Editing a nanobody against the mRNA interferase RelE/StbE

The target was the mRNA interferase RelE/StbE from Halolactibacillus, or possibly one domain of it: MYDITFTRHSEKYFKKLKEKPLKKMYKLTLEKIQFNPYSGQQKRGDLSKVYSFDMRYQGVNYEIAYLIIEHPQSKIVVILAGTRENFYEQLKRLI

The starting binder was a nanobody (VHH) of 119 residues: QVQLQESGGGLVQSGGSLRLSCAASRNARFAKIMGWYRQAPGNQRELVASIVKNGNTRYVDSVKGRFTISRDIAENTVYLQMNSLNPEDTAVYYCKGNKWRGFLNYSYWGKGTQVTVSS

Folding the sequences together gives this model.
């Protein structure tokens, strides 16, 4: 399994979450990513180094975007999480 | 907080088998995902196998078909059955889990058990 790390941007997002069921859904999804990060969807084009994992919560689509680092030590870098609205544009600004 | 203890290492001839055990202390709950890692001298510590609480497993290619990871939830123990061992399997083997504190994910490791495979 891969170690999970967060960018400053993504860490701030998660620290601000208050809704416990949403936090639980994110943790379950992060555990799936940790177990097999290649089970996520690889992004296209200039974002092809980015993987994402989609979730649905209370009728709203959420997404986690992350990088897979294999060397020198296998880890996941979570770069963005949130609702799908404007997700691609936010992701491009962070890369 | 969580203490992991590996056992079952030792010296074995090529082609032999060993069974490693990893136990958590004091009724500590194992992480949902547990794993076995190994480190040979001069190399980085590498994943060998991992197991999810639901029973899903993953293996690195070099051990597929020879090694089996399993867990006993009632006994709070994770196992690594190692068959058809060869000298390249010689390493210190570590058990690893992860724990959440908020959204921070912390690794915790056992102390390791030596496996030596002679030709």
């Amino acid at each position: 399994m891969y170690d999970i790390t967060f960018t400053r941007h993504s860490e701030k997002y998660f620290k601000k979450l208050k809704e416990k069921p949403l936090k639980k859904m994110y943790k379950l999804t992060l555990e799936k990513i940790q177990f097999n990060p290649y089970s996520g969807q690889q992004k296209r084009g200039d974002l092809s180094k980015v993987y994402s994992f989609d979730m649905r919560y209370q009728g709203v689509n959420y997404e986690i975007a992350y990088l897979i680092i294999e060397h020198p030590q296998s880890k996941i870098v979570v770069i963005l999480a949130g609702t799908r609205e404007n997700f691609y544009e936010q992701l491009k600004r962070l890369i | 907080q969580v203490q992991l203890q590996e056992s079952g290492g030792g010296l074995v001839q090529s082609g032999g088998s060993l069974r490693l055990s990893c136990a958590a202390s004091r009724n500590a709950r194992f992480a949902k995902i547990m794993g076995w890692y190994r480190q040979a001298p001069g190399n980085q510590r590498e994943l060998v196998a991992s197991i999810v609480k639901n029973g899903n497993t993953r293996y690195v290619d070099s051990v597929k078909g020879r090694f089996t990871i399993s867990r006993d939830i009632a006994e709070n123990t994770v196992y690594l059955q190692m068959n058809s061992l060869n000298p390249e399997d010689t390493a210190v083997y570590y058990c690893k889990g992860n724990k959440w504190r908020g959204f921070l994910n912390y690794s915790y490791w056992g102390k390791g058990t030596q496996v030596t495979v002679s030709s």

The site took in the target's N-terminal stretch, including M1, D3 and I4, and a largely helical surface between F14 and N36. Both chains are numbered sequentially, without an antibody scheme. Every structure here was modelled, and every verdict on binding is a prediction from those models, not a measurement. Each mutant was made from and compared with the working design, the best sequence up to that point.

The binder bearing I33R, in CDR1, was predicted to engage the target less tightly than the starting design. The isoleucine had rested against target M1, E31, Q34 and F35, whereas the mutant could not be placed reliably. A long, charged side chain may have suited this partly nonpolar spot poorly, despite the nearby glutamate.

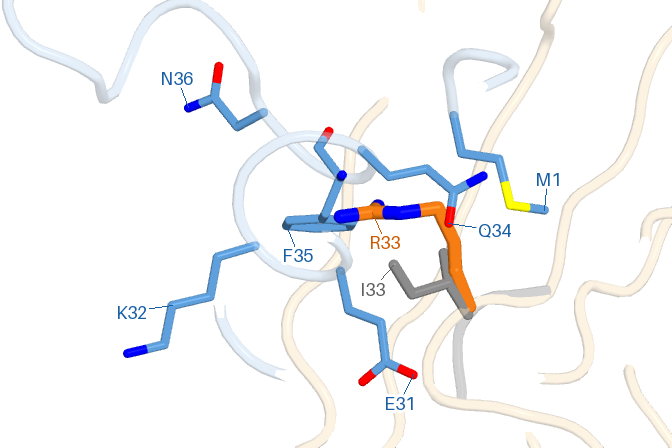
I33R laid onto the earlier pose, with the old side chain gray, the new one orange, and target residues including M1, E31, Q34 and F35 blue. Each close-up shows one of several predicted models, with close polar atoms joined by dashes; a bond that most other predictions lack is treated as absent in the text.

The S107H mutant, in CDR3, was a weaker predicted binder than the working design. The serine had hydrogen-bonded to target D3. No dependable pose emerged with histidine, so crowding by its larger ring is only a possible explanation.

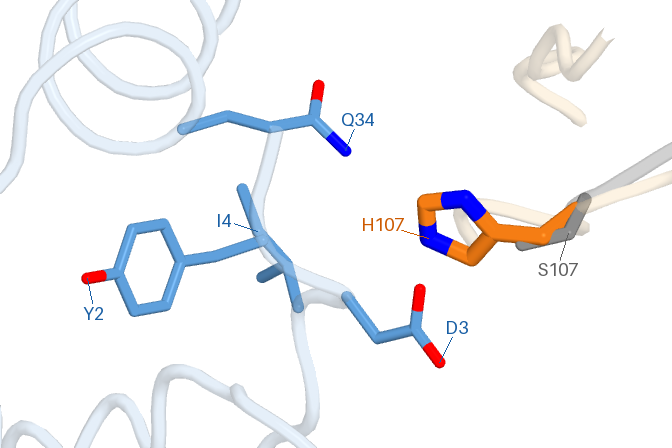
S107H beside target Y2, D3, I4 and Q34.

With F103W, in CDR3, computed binding came out far stronger, and the edit was kept. The phenylalanine had lain among target F14, L17, K23, Y26, K27 and L30. Tryptophan held those contacts, reached target K15 and hydrogen-bonded to the backbone of F14. Its broader ring, with an NH donor that phenylalanine lacks, probably fitted the pocket better. Nearby, binder W100 traded packing against target E31 for F6, and binder N105 met target I4.

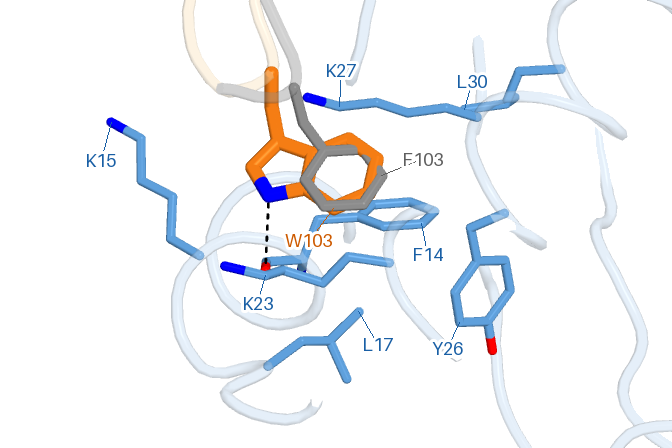
F103W among target F14, K15, L17, K23, Y26, K27 and L30.

The binder carrying R58I, in CDR2, was expected to hold the target less tightly than the working design. Isoleucine preserved the arginine's contacts with target F35 and N36 but could not supply its hydrogen bond to the F35 backbone, a plausible cause of the decline.

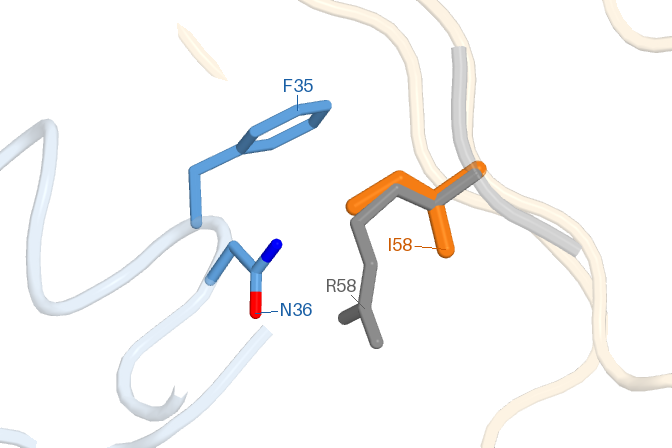
R58I with target F35 and N36.

The N56D mutant, also in CDR2, was about level with the working design in predicted binding and was not adopted. Both side chains leaned on target F35, suggesting that this contact tolerated a negative charge on a residue of similar shape.

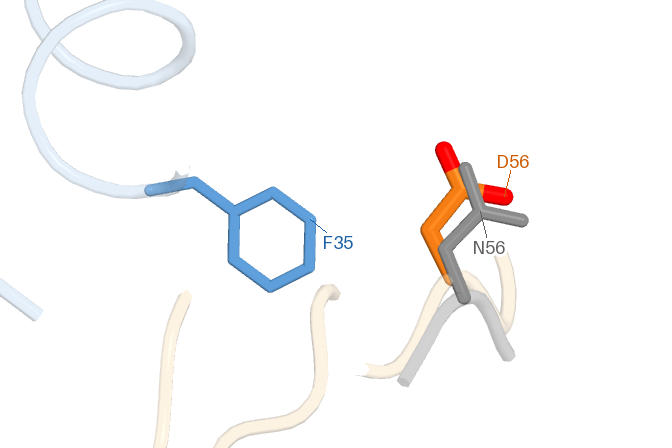
N56D next to target F35.

With G35S, in the binder's CDR1, modelled binding came out weaker. Glycine and serine each only grazed target M1, so the contacts did not explain the loss.

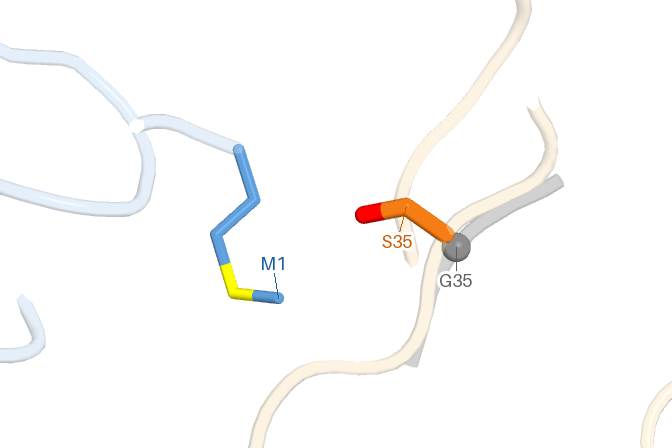
Binder edit G35S near target M1.

The binder bearing V52T, in CDR2, was predicted to engage the target more tightly, and the edit joined F103W in the working design. Threonine sat against target F35 as valine had, while binder S107 lost its hydrogen bond to target D3. The edit swaps a methyl for a hydroxyl within the same branched shape, but the contacts offered no clear reason for the gain.

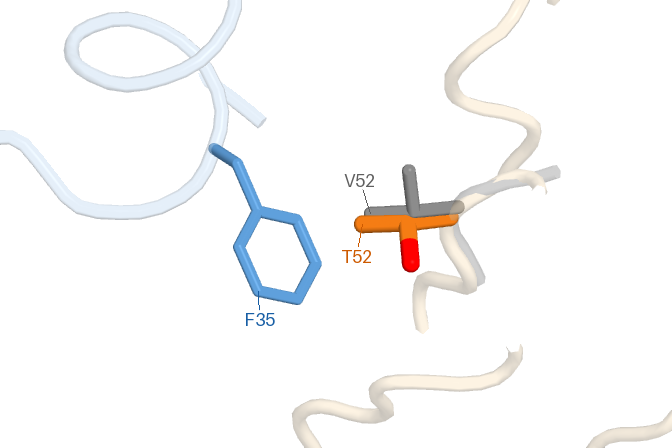
V52T beside target F35.

The R58N mutant was a weaker binder than the working design in the model. Asparagine still touched target F35 but lost both the backbone hydrogen bond and the contact with target N36. Though polar, it was probably too short to stand in for arginine. The bond from binder S107 to target D3 returned without making up the difference.

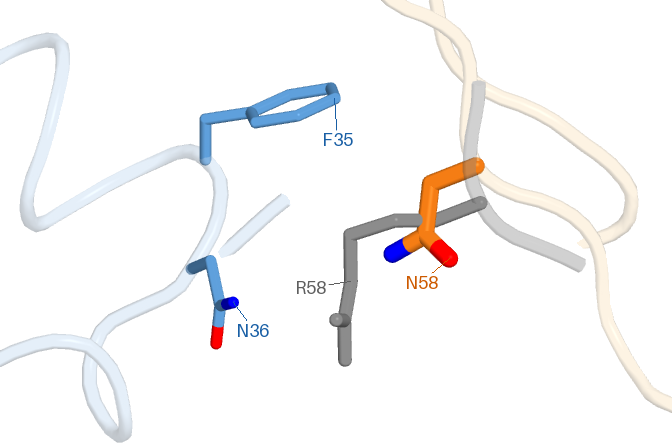
R58N with target F35 and N36.

With K96F, in CDR3, predicted binding came out far weaker. Phenylalanine retained the lysine's contact with target M1 but gave up its salt bridge to target D3, a charge pairing that likely mattered. Other losses may have contributed: binder K32 went from a salt bridge with target E31 to simple packing, binder I33 parted from E31, and binder R58 from target N36.

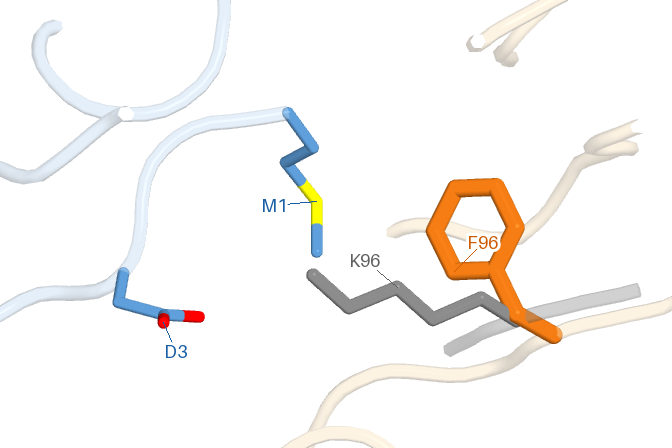
K96F with target M1 and D3.

The binder carrying S50T, in CDR2, was computed to hold the target about as tightly as the working design, and serine was retained. Serine had only brushed target F35, whereas threonine pressed against both F35 and M1. Binder I33 also gained contact with target Q34, and binder N98 with target M1, yet the added packing brought no clear benefit.

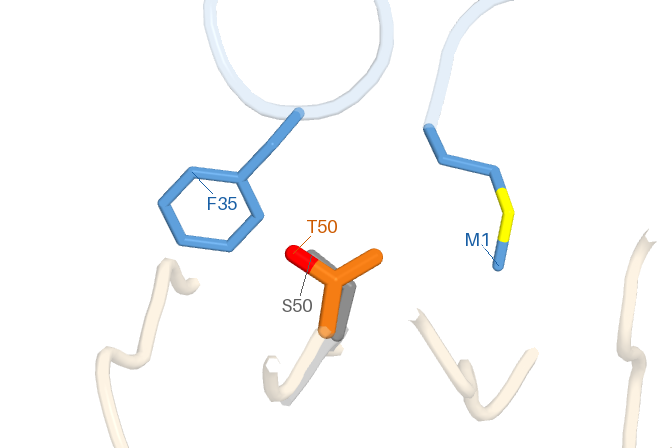
S50T near target M1 and F35.

The R58A mutant was a weaker predicted binder. Alanine kept a contact with target F35, but its methyl group neither reached target N36 nor could bond to the F35 backbone. This again suggested a role for the arginine's long, polar side chain.

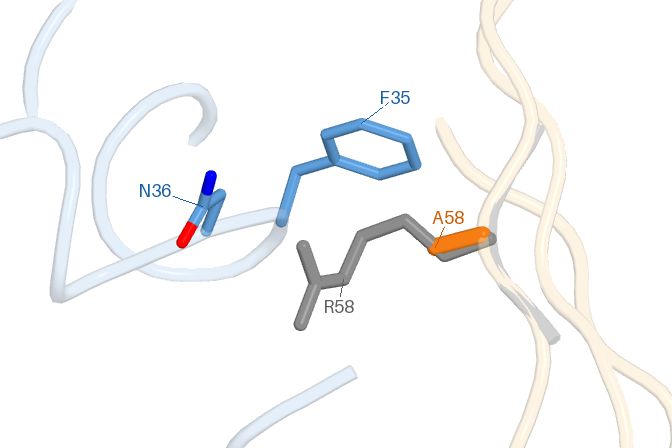
R58A with target F35 and N36.

With W103Q, modelled binding came out far weaker than for the working design. The tryptophan had spanned target F14, K15, L17, K23, Y26 and K27, while glutamine touched only F14 and made no bond to its backbone. Glutamine can donate hydrogen bonds too, so the pocket seemed to need a broad ring to fill it and position the donor. Contacts gained elsewhere, such as binder Q44 with target P72, did not compensate.

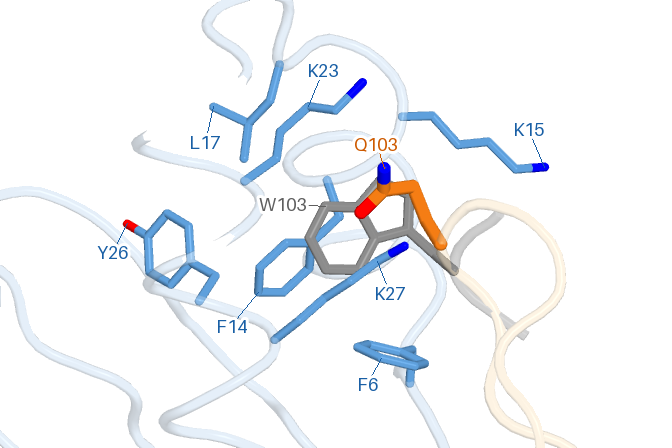
W103Q among target F6, F14, K15, L17, K23, Y26 and K27.

The binder bearing W100Y, in CDR3, was predicted to engage the target far less tightly. The tryptophan had covered target I4, F6, K27 and L30 and hydrogen-bonded to target E31. The mutant had no trustworthy pose, but tyrosine's smaller ring and differently placed donor may have been unable to do both jobs.

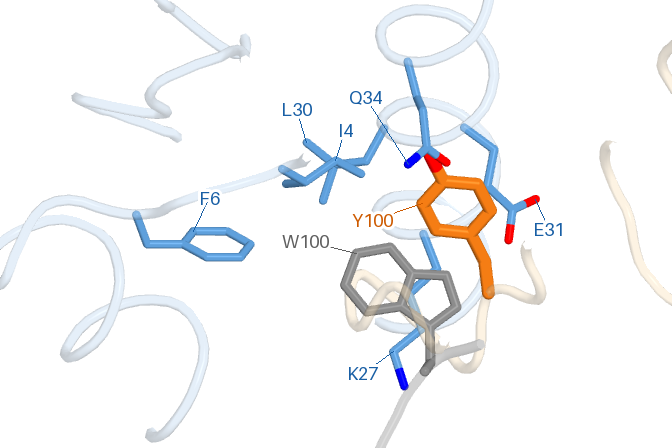
W100Y laid onto the earlier pose, with target I4, F6, K27, L30, E31 and Q34.

The R58S mutant was computed to be a weaker binder. Serine stayed against target F35 without the backbone bond or the contact with target N36, although binder I33 gained target Q34 and binder S107 bonded to target D3. Every replacement tried for binder R58 lost that backbone bond, making it the simplest shared explanation.

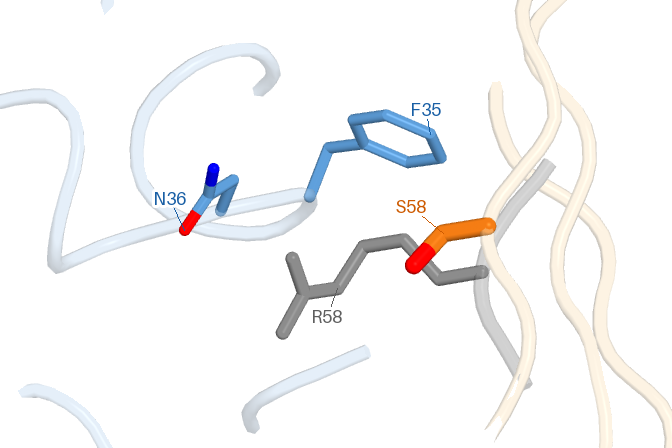
R58S with target F35 and N36.

With N98Y, in CDR3, predicted binding came out stronger, and the edit was carried forward alongside V52T/F103W. Asparagine had scarcely reached target M1 and Q34. Tyrosine settled against both and against target D3, to which it also hydrogen-bonded, so its ring probably filled unused space while adding a polar link. Binder Y37 and S50 gained packing with target M1, and binder I33 exchanged target E31 for Q34.

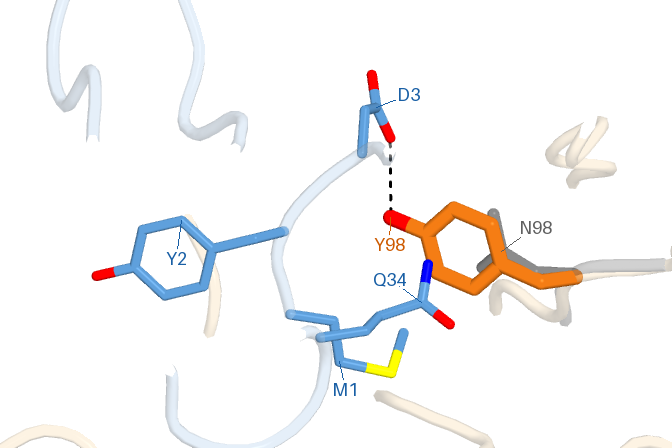
N98Y beside target M1, Y2, D3 and Q34.

The binder carrying N105S, in CDR3, was expected to hold the target far less tightly than the working design. Serine maintained the contact with target I4 but lost the asparagine's hydrogen bond to target Q34, presumably for lack of reach. Packing also shifted around binder W100 and W103, and binder Y37 and S50 no longer lay against target M1, so the cost may have extended beyond that bond.

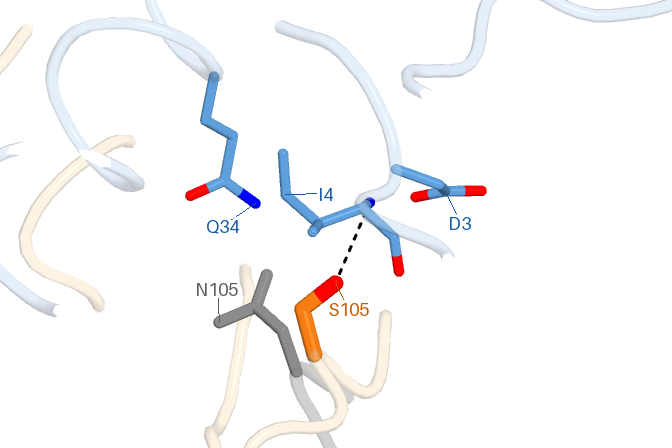
N105S with target D3, I4 and Q34.

The W100E mutant was a far weaker predicted binder, and its pose was too uncertain to interpret. The edit removed the ring that had covered target I4, F6, K27 and L30, and replaced a hydrogen-bond donor to target E31 with a like charge. Lost packing and repulsion were both plausible, although the result with neutral tyrosine suggested that losing tryptophan was costly in itself.

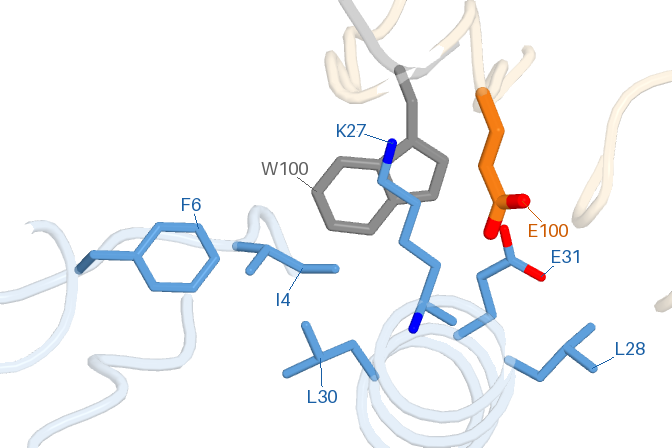
W100E laid onto the earlier pose, with target I4, F6, K27, L28, L30 and E31.

The best design overall carried V52T/N98Y/F103W, had a confidently modelled interface, and was predicted to bind far more strongly than the start. Its sequence was: QVQLQESGGGLVQSGGSLRLSCAASRNARFAKIMGWYRQAPGNQRELVASITKNGNTRYVDSVKGRFTISRDIAENTVYLQMNSLNPEDTAVYYCKGYKWRGWLNYSYWGKGTQVTVSS

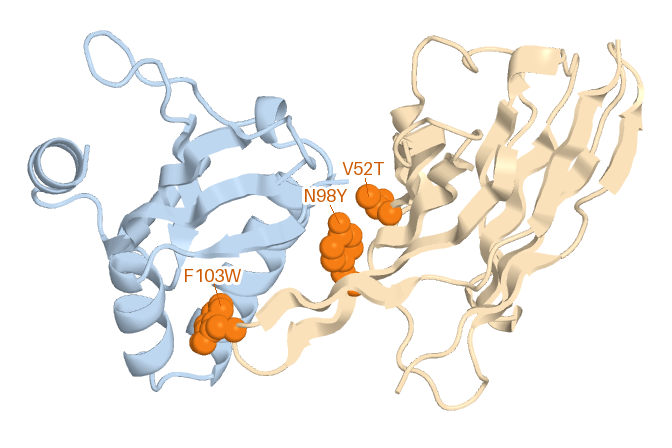
The whole final complex, with the target pale blue, the binder pale orange, and the side chains changed by V52T/N98Y/F103W as orange spheres.

Against this target, the predictions favored an interface carried by CDR3, with large aromatic residues that both pack and donate a hydrogen bond. Binder W103 filled the pocket around target F14 and Y26, binder W100 linked the nonpolar patch at target I4, F6 and L30 to E31, and binder Y98 reached target D3. They also favored polar partners of the proper reach, with binder K96 pairing with target D3 and binder N105 bonding to target Q34.

Around target F35, the preferred binder residues were isoleucine at 33, threonine at 52 and arginine at 58, though the arginine's backbone bond was absent from the final model. Conservative edits at binder positions 50 and 56 made little difference. The predictions argued against shrinking either tryptophan, removing the charge at 96, shortening the side chains at 58 or 105, or introducing arginine at 33, serine at 35 or histidine at 107 of the binder.